Designing a minibinder against a glycerol-3-phosphate dehydrogenase domain

The site posed a mixed chemical problem. A target helix offered greasy side chains, which favor burial, while charged and polar groups lay close by and would need new partners if a binder displaced their water. The target was a glycerol-3-phosphate dehydrogenase NAD-dependent N-terminal domain-containing protein from Actinomycetes, and the binder was an 83-residue miniprotein.

Target sequence: MSRRVAVYGAGSWGTAFSLVLADAGCEVTLWGRRPALTKAINETRSNPDYLPDVKLPANVTATSEPAEAARGADIVVLAVSAQNARTLMEAWHVLWEPRTVFVSLMKGIELGTGRVMSEVIAETTGAGSELMGILENGSGRNFVTVTNVSFSATCLAAEIPWSWGFCLC

Starting binder: MTREQAEAVAARSRELYPSLVRKLDAVLEAREDDDGRPYIHLTYRDGELAEDDAIAFALVLLVQMRQDAGDPNPKVVYEPVPR

In silico complex, binder last:
């Protein structure tokens, strides 16, 4: 059975990550705040605002309903603005199953509290670090390092984002 | 993937993704790492939110390398240049 992934955030990174996951065989629901954008994605198979040249495969479905994205998802990818993360997750955490694995694509800290995104995830969801993966630019190189993720050390592919799609799916 | 295949993917990707190329002022090059492994190097003009778009393009390129060249473990390196 293919893994189901919810991707929250229909910007450039969230949309491209959805493509990687879908190409690896995941069923992906991509959540975006704007209903007109998610409708356009579904109708045209492209994100006109962020990745207009890129065709999304049929196993990516867009929605503006956070509950619809959460349905059946084993993995939640968080690609919203760091400054909105707490507010959104406080509203959404009840939608997610207790053993949900979280993957954060969010950069920076929450300005009002100084919390890093792993702390925001832990505080809003109760998830321990074994249920989290953080994708961040490491060591001044343009690679993303996955840390504190229980789903495998083999997903630590600082140079090869494709291997993360394979590991998740 | 061979070096020749990486060159072909880079050339094809410039044709397929003109909006991303323009947005980032991107240069796509086939290179080899220290172990002789071919990869695509994405140079992009730095700027506000440019890194997010560069990461997105790198992910698109990884998929393209898998689809066009059948590389089971493709590699892209992205690197900013100053404005």
């Amino acid at each position: 059975m293919s893994r189901r992934v919810a991707v929250y955030g229909a910007g450039s990174w969230g949309t491209a990550f959805s493509l990687v996951l879908a190409d690896a065989g995941c069923e992906v629901t991509l959540w975006g705040r704007r209903p007109a954008l998610t409708k356009a994605i579904n109708e045209t198979r492209s994100n006109p605002d962020y990745l207009p040249d890129v065709k999304l495969p049929a196993n990516v479905t867009a929605t503006s309903e956070p509950a619809e994205a959460a349905r059946g998802a084993d993995i939640v990818v968080l690609a919203v603005s760091a400054q909105n993360a707490r507010t959104l997750m406080e509203a959404w955490h009840v939608l997610w199953e207790p053993r949900t694995v979280f993957v954060s694509l969010m950069k920076g800290i929450e300005l009002g509290t100084g919390r890093v995104m792993s702390e925001v995830i832990a505080e809003t969801t109760g998830a321990g670090s074994e249920l989290m993966g953080i994708l961040e630019n490491g060591s001044g190189r343009n690679f993303v390092t996955v840390t504190n993720v229980s789903f495998s050390a083999t997903c630590l592919a600082a140079e090869i984002p494709w291997s993360w799609g394979f590991c998740l799916c | 993937m061979t070096r020749e295949q990486a060159e072909a993917v880079a050339a094809r990707s410039r044709e397929l993704y003109p909006s991303l190329v323009r947005k980032l002022d991107a240069v796509l090059e086939a290179r080899e790492d220290d172990d002789g492994r071919p990869y695509i190097h994405l140079t992009y003009r730095d700027g506000e939110l440019a890194e997010d778009d560069a990461i997105a393009f790198a992910l698109v390129l990884l998929v393209q390398m898998r689809q066009d060249a059948g590389d089971p473990n493709p590699k892209v390196v992205y690197e900013p240049v100053p404005r």

In the starting model, the binder's third helix lay across the target helix bearing Trp13, Ala16 and Val20. The binder's Tyr17 through Leu20 met a target loop running from Leu51 to Val54.

All structures and outcomes here were computed, and none was measured. A script chose the changes, always in the binder, and each candidate was compared with the parent sequence, meaning the best design up to that point.

1. The first candidate changed Leu20 to Ser and Val63 to Ile. Leu20, in the second helix, had packed against target Leu51, and Val63, in the third, against target Leu19, Val20 and Asp23. The models suggested that this binder may well bind far less avidly. Ser20 only grazed the target loop, Ile63 traded target Asp23 for Trp162, and the shifted binder lost its hydrogen bonds to Asp23. Either a smaller side chain at 20 or a bulkier one at 63 could have been responsible.

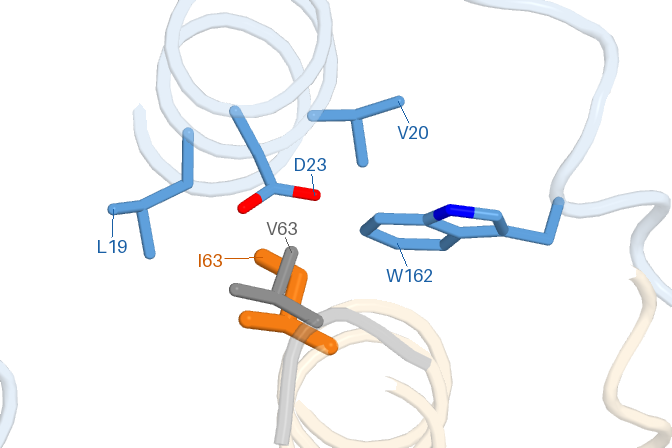
Val63 to Ile near target Leu19, Val20, Asp23 and Trp162, with the old side chain gray, the new one orange and target residues blue. These views use one predicted model apiece and draw its polar contacts as dashes; some don't hold up in repeat predictions, and the text doesn't count them.

2. Glu51 to Asn came with Val60 to Leu, both in the third helix. Glu51 had formed a salt bridge with target Lys107, and Val60 had rested on target Val54. The pair seemed to diminish predicted affinity sharply. The short, neutral Asn51 hardly reached target Lys107 or Asn137. Leu60 kept its partner, but the binder moved and lost contacts with target Trp162 and Glu159. Poor reach at 51 and crowding at 60 were both plausible causes.

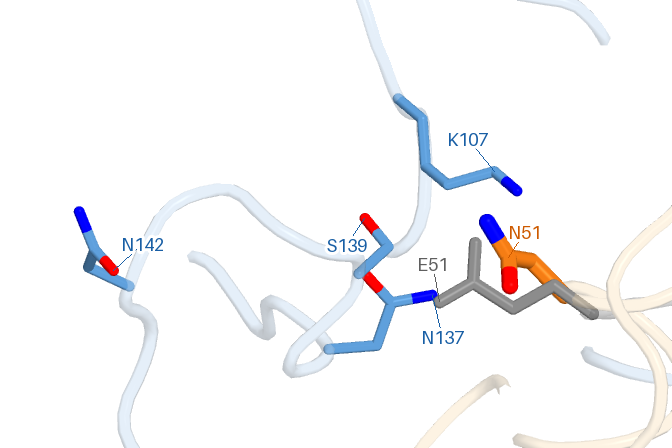
Glu51 to Asn beside target Lys107, Asn137, Ser139 and Asn142.

3. Lys75 to Arg altered a residue in the third strand that had packed and formed a salt bridge with target Glu159. For this variant, the interface was predicted to bind better, and it became the parent sequence. Arg75 had no steady partner, the binder repositioned, and its Arg66 left target Trp162. The contacts did not explain the gain, although the original salt bridge was evidently dispensable.

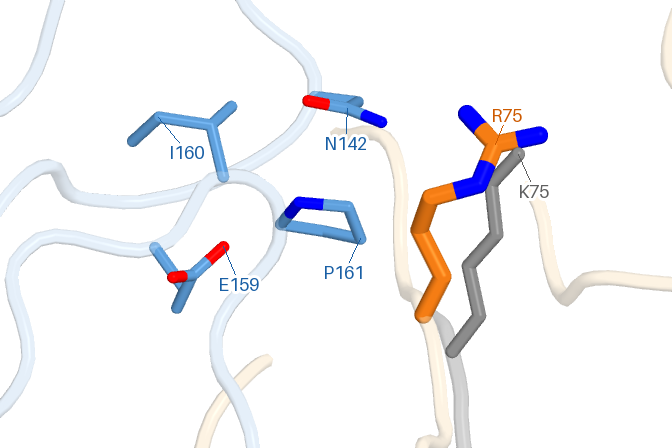
Lys75 to Arg with target Asn142, Glu159, Ile160 and Pro161.

4. Leu20 to Gln put a polar amide where leucine had packed on target Leu51. The computed effect on binding, judged against the parent sequence, was a reduction. Gln20 still touched that leucine, and the binder even gained contacts, including a hydrogen bond from its Lys23 to the backbone of target Tyr50. Together with the earlier serine, this suggested that a hydrophobic partner suited target Leu51 better than a polar one.

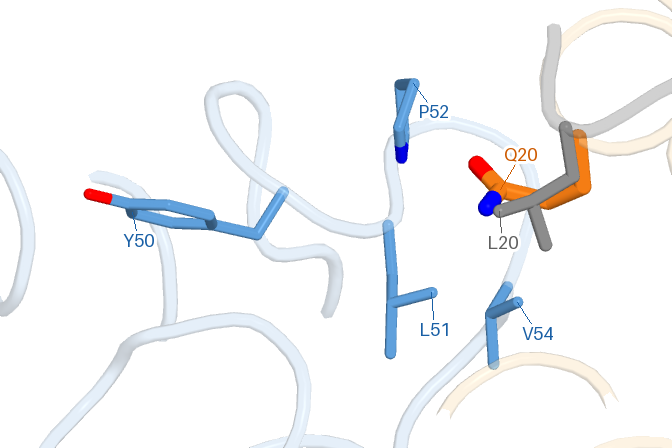
Leu20 to Gln beside target Tyr50, Leu51, Pro52 and Val54.

5. Pro72 to Leu was paired with Arg75 to Tyr. Pro72, in a loop, had only brushed target Trp164, and Arg75 had no consistent contact. With the parent sequence as the baseline, the changes kept predicted affinity about level, and they were not retained. Neither new residue engaged the target, though the binder's Asp52 gained a backbone hydrogen bond to target Trp13. Both positions probably lay outside the working interface.

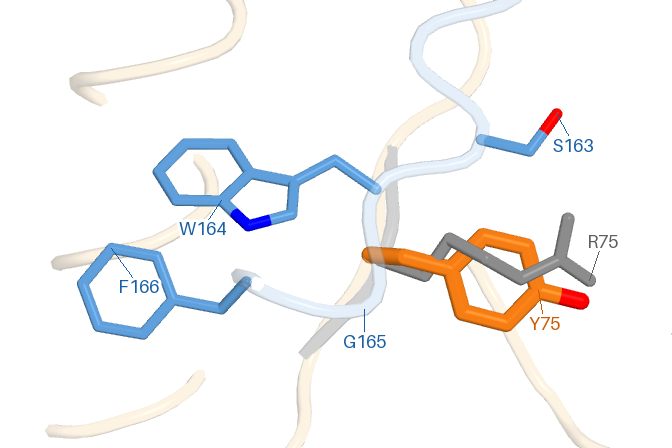
Arg75 to Tyr, with the old binder laid onto the new pose, near target Ser163, Trp164, Gly165 and Phe166.

6. Next came Leu62 to Gly and Asn73 to Gln. Leu62, in the third helix, had packed on target Trp162, while the loop residue Asn73 had skimmed target Trp162 and Ser163. By prediction, this binder may well bind much less avidly. No reliable bound arrangement emerged, so there were no new contacts to read. Glycine removes a packing side chain and tends to destabilize helices, making it the likelier culprit, but it was not tested alone.

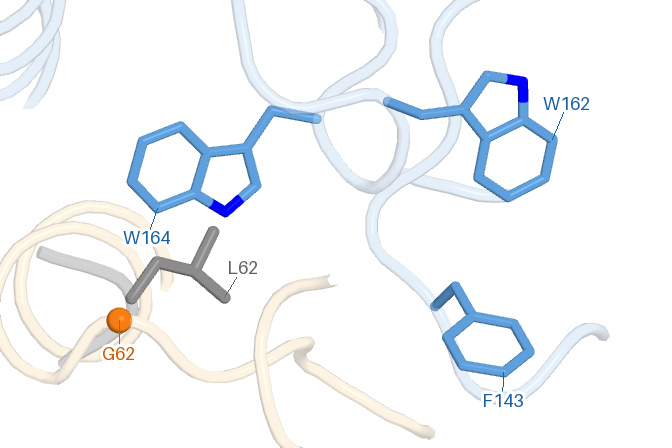
Leu62 to Gly with target Phe143, Trp162 and Trp164.

7. Val76 to Tyr enlarged a third-strand residue that had made only glancing contact with target Phe143. The change seemed to diminish modelled affinity greatly. Tyr76 found no lasting partner, and the binder sat differently. The large ring may have disturbed the binder's own packing, though the interface contacts could not establish that.

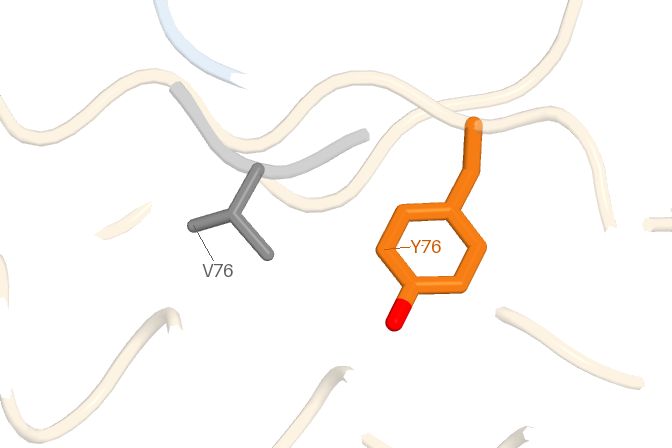
Val76 to Tyr, with the old binder laid onto the new pose and no target residue close enough to draw.

8. Arg37 to Lys kept the positive charge at a second-strand position with no steady target contact. For this variant, the interface was expected to bind worse. Lys37 was just as unengaged, so the contacts offered no explanation.

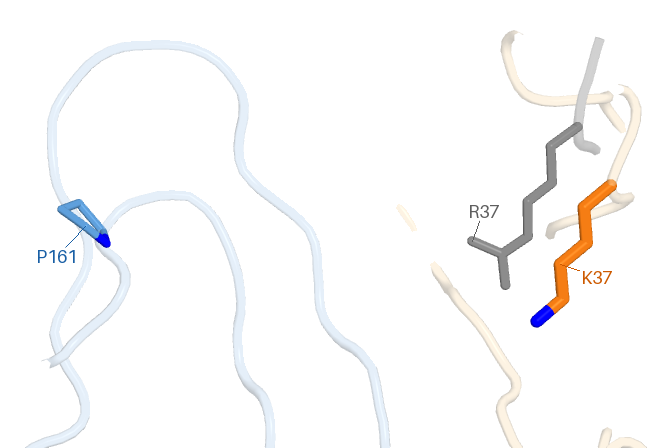
Arg37 to Lys with target Pro161.

9. Leu62 to Val shortened the side chain that had rested on target Trp162. Against the parent sequence, the predicted effect on binding was a reduction. Val62 packed on target Val146 instead, and the binder's Tyr78 gained a hydrogen bond to target Asn137. Valine is smaller than leucine and less comfortable in a helix, so, as with glycine, lost bulk or helix stability may have mattered.

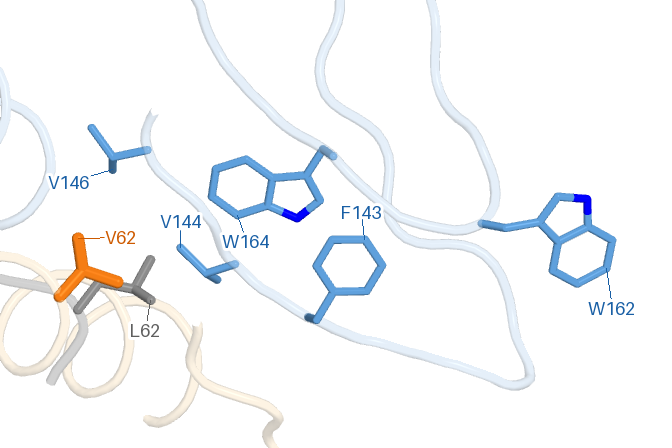
Leu62 to Val among target Phe143, Val144, Val146, Trp162 and Trp164.

10. Ile55 to Thr and Leu62 to Tyr both fell in the third helix. Ile55 had packed on target Trp13 and Asn137, and Leu62 on target Trp162. Relative to the parent sequence, the pair raised predicted affinity, and both changes were carried forward. Thr55 kept the packing and added a hydrogen bond to target Asn137, which the binder's Glu51 now also leaned on. In the shifted pose, Tyr62 lay against target Val20. A hydroxyl plausibly suited the amide neighbor, and a large ring the greasy helix, but neither change could be credited alone.

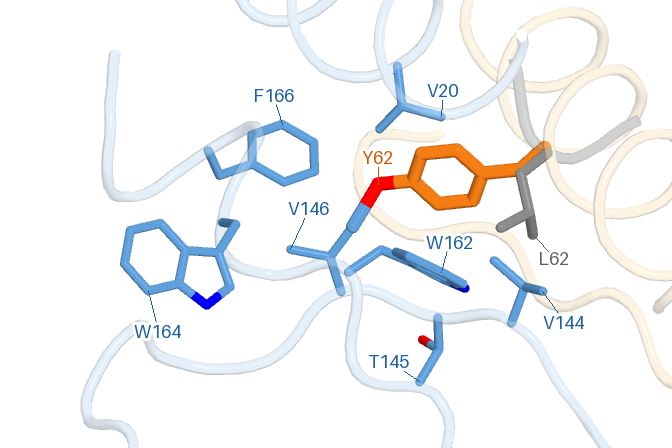
Leu62 to Tyr with target Val20, Val144, Val146, Trp162, Trp164 and Phe166.

11. Arg66 to Leu replaced the third-helix residue that had formed a salt bridge with target Asp23. The prediction was that this binder may well bind far less avidly. Leu66 scarcely met the aspartate, and a new backbone hydrogen bond from the binder's Leu20 to target Asp53 did not compensate. The target's carboxylate probably needed a long, positively charged partner.

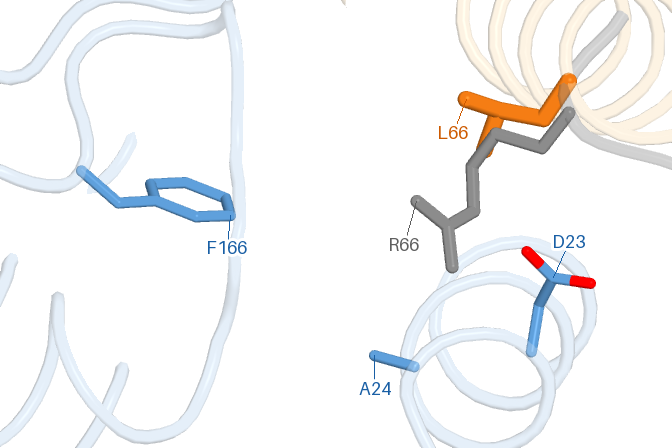
Arg66 to Leu near target Asp23, Ala24 and Phe166.

12. Arg66 to Tyr was combined with Tyr78 to Gln. Arg66 had paired with target Asp23, and Tyr78, in the third strand, had packed on target Asn142. Together they seemed to diminish computed affinity severely. Tyr66 made only slight contact with the aspartate, Gln78 brushed target Asn137 and Gly138, and the displaced binder lost its Tyr62 contact with target Val20. The missing salt bridge fitted the previous result, though Gln78 may have contributed.

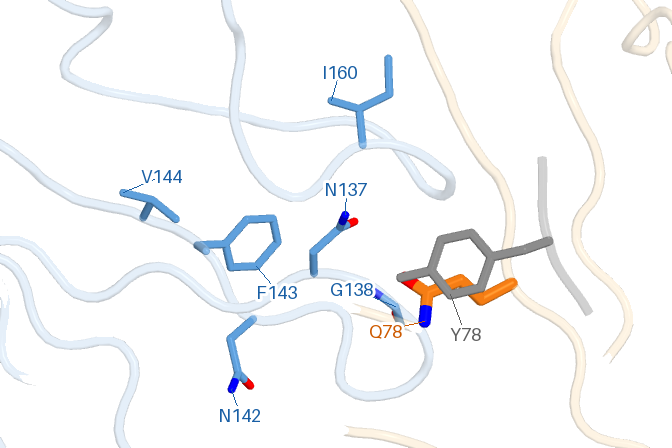
Tyr78 to Gln with target Asn137, Gly138, Asn142, Phe143 and Val144.

13. Glu51 to Gln removed a charge while keeping the side chain's length. Glu51 had formed a salt bridge with target Lys107, and had packed and made a backbone hydrogen bond with target Asn137. For this variant, the interface was predicted to bind about the same, so the parent sequence stood. Gln51 lost the salt bridge but added hydrogen bonds to target Asn137 and Gly138, while the binder's Tyr62 left target Val20. The new bonds may have offset the losses, something the shorter asparagine had apparently been unable to do.

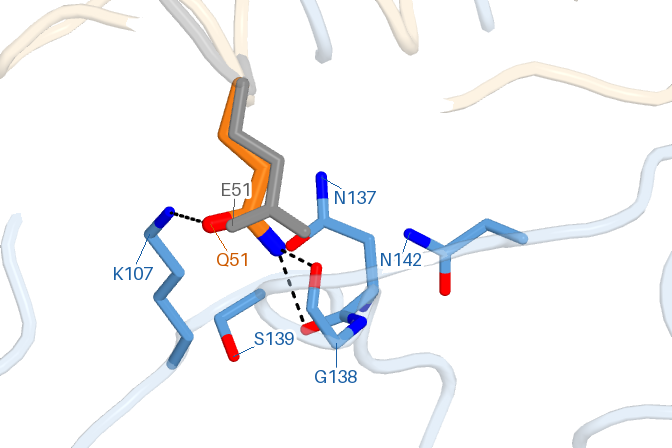
Glu51 to Gln beside target Lys107, Asn137, Gly138, Ser139 and Asn142.

14. Leu59 to Phe enlarged a central third-helix residue that had packed on target Ala16, Phe17 and Val20. The modelled effect on binding was roughly neutral, and leucine stayed. Phe59 kept those partners and reached target Leu135, while the binder shifted and its Asp52 gained a backbone hydrogen bond to target Trp13. The patch appeared to accept either hydrophobic side chain without rewarding extra size.

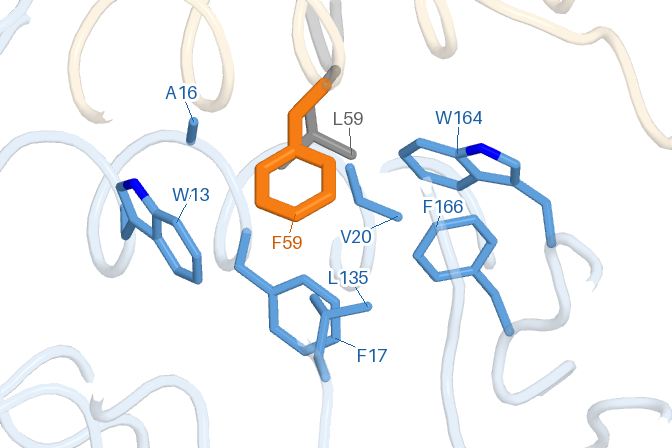
Leu59 to Phe among target Trp13, Ala16, Phe17, Val20 and Leu135.

15. Val77 to Gln changed a third-strand residue that had lightly touched target Arg141 and Asn142. It kept predicted affinity near the parent sequence's baseline and was not adopted. Gln77 hydrogen-bonded to the backbone of target Arg141, and the binder's Pro80 settled on target Ser139. Such a bond may only have replaced one previously made with water.

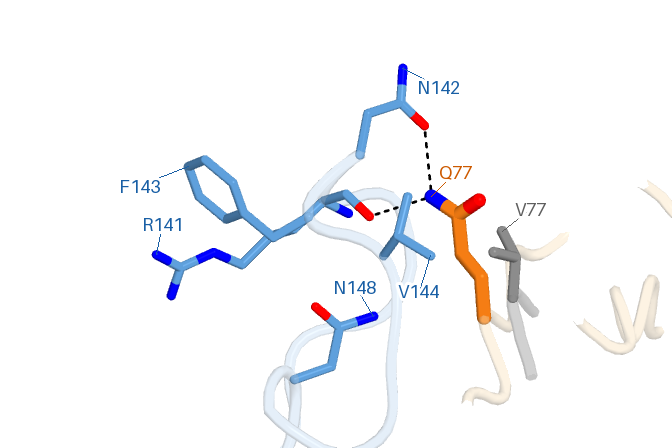
Val77 to Gln near target Arg141, Asn142, Phe143 and Val144.

16. Tyr78 to Leu removed the ring that had packed on target Asn142. In the models, this binder may well bind much as before, and the parent sequence was kept. Leu78 packed on target Val144 in an altered pose. One packing contact seemed to substitute for another, suggesting that the ring itself was not essential.

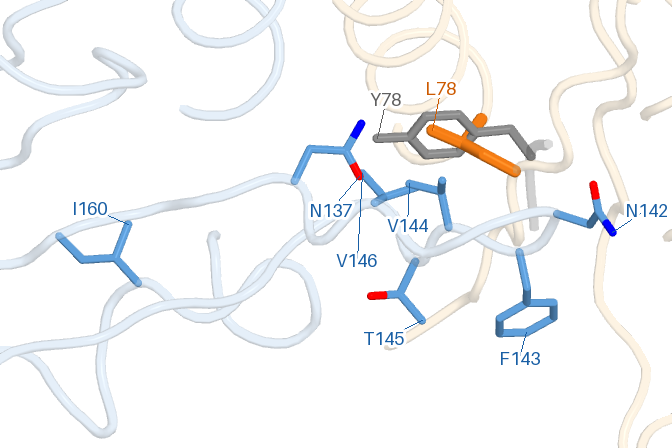
Tyr78 to Leu with target Asn137, Asn142, Phe143, Val144 and Ile160.

17. Pro72 to Leu returned on its own, at a loop position that by then had no steady target contact. It seemed to leave predicted affinity essentially intact and was not carried forward. Leu72 also stayed unengaged, although the binder's Pro80 picked up target Ser139. As in the fifth candidate, this position appeared to contribute little.

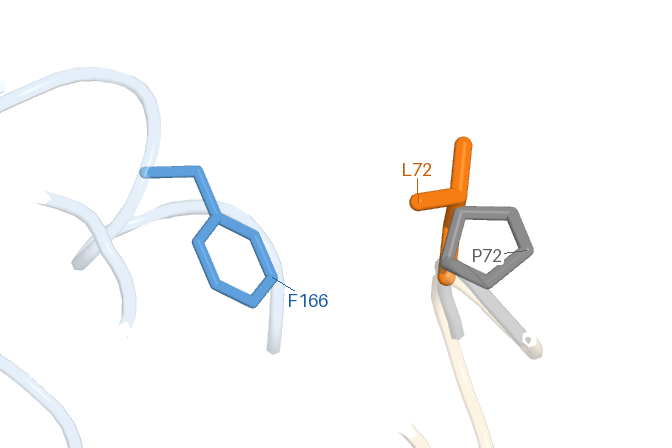
Pro72 to Leu with target Phe166.

18. Asp53 to Phe was paired with Tyr78 to Arg. The binder's Asp53, in the third helix, had hydrogen-bonded to target Ser12, and Tyr78 had packed on target Asn142. For this variant, the interface was predicted to bind far worse. Phe53 packed on target Ala16, Leu19, Leu51 and Val54, and Arg78 hydrogen-bonded to target Asn137. However, the binder moved and its Glu51 lost the salt bridge to target Lys107. The new ring may have pried the helix out of place, but the arginine's share could not be separated.

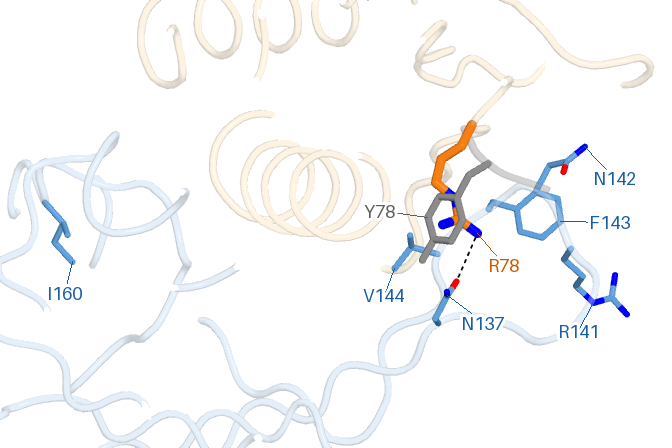
Tyr78 to Arg near target Asn137, Arg141, Asn142, Phe143 and Val144.

The best design overall was the tenth candidate, carrying Ile55 to Thr, Leu62 to Tyr and Lys75 to Arg. It was predicted to bind far better than the starting binder, with a confidently modelled interface.

Final binder: MTREQAEAVAARSRELYPSLVRKLDAVLEAREDDDGRPYIHLTYRDGELAEDDATAFALVLYVQMRQDAGDPNPRVVYEPVPR

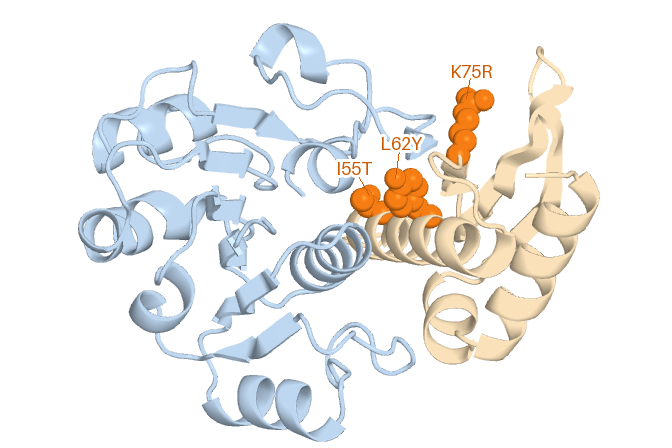
The whole final complex, with the target pale blue, the binder pale orange and side chains that differ from the start shown as orange spheres.

The predictions favored a binder helix with a hydrophobic middle and polar ends. In the middle, Leu59 or a phenylalanine covered target Ala16, Phe17 and Val20, flanked by Val63 and a large residue at 62. At one end, Arg66 supplied the positive charge for target Asp23, supported by Gln67. At the other, a long polar residue at 51, either Glu or Gln, joined Asp52 and Thr55 around target Lys107 and Asn137, while the binder's Asp53 bonded to target Ser12. Nearby, a hydrophobic Leu20 suited target Leu51, and Tyr or Leu served at binder position 78.

The predictions argued against an uncharged residue at binder position 66, a polar one at 20, a small one at 62, tyrosine at 76 and, for unclear reasons, lysine at 37. Ile63, Asn51, Leu60 and Phe53 appeared only in unfavorable pairs and remained suspect. Above all, the models favored keeping the charged partner for target Asp23 and the hydrophobic packing in place over adding contacts at the edges.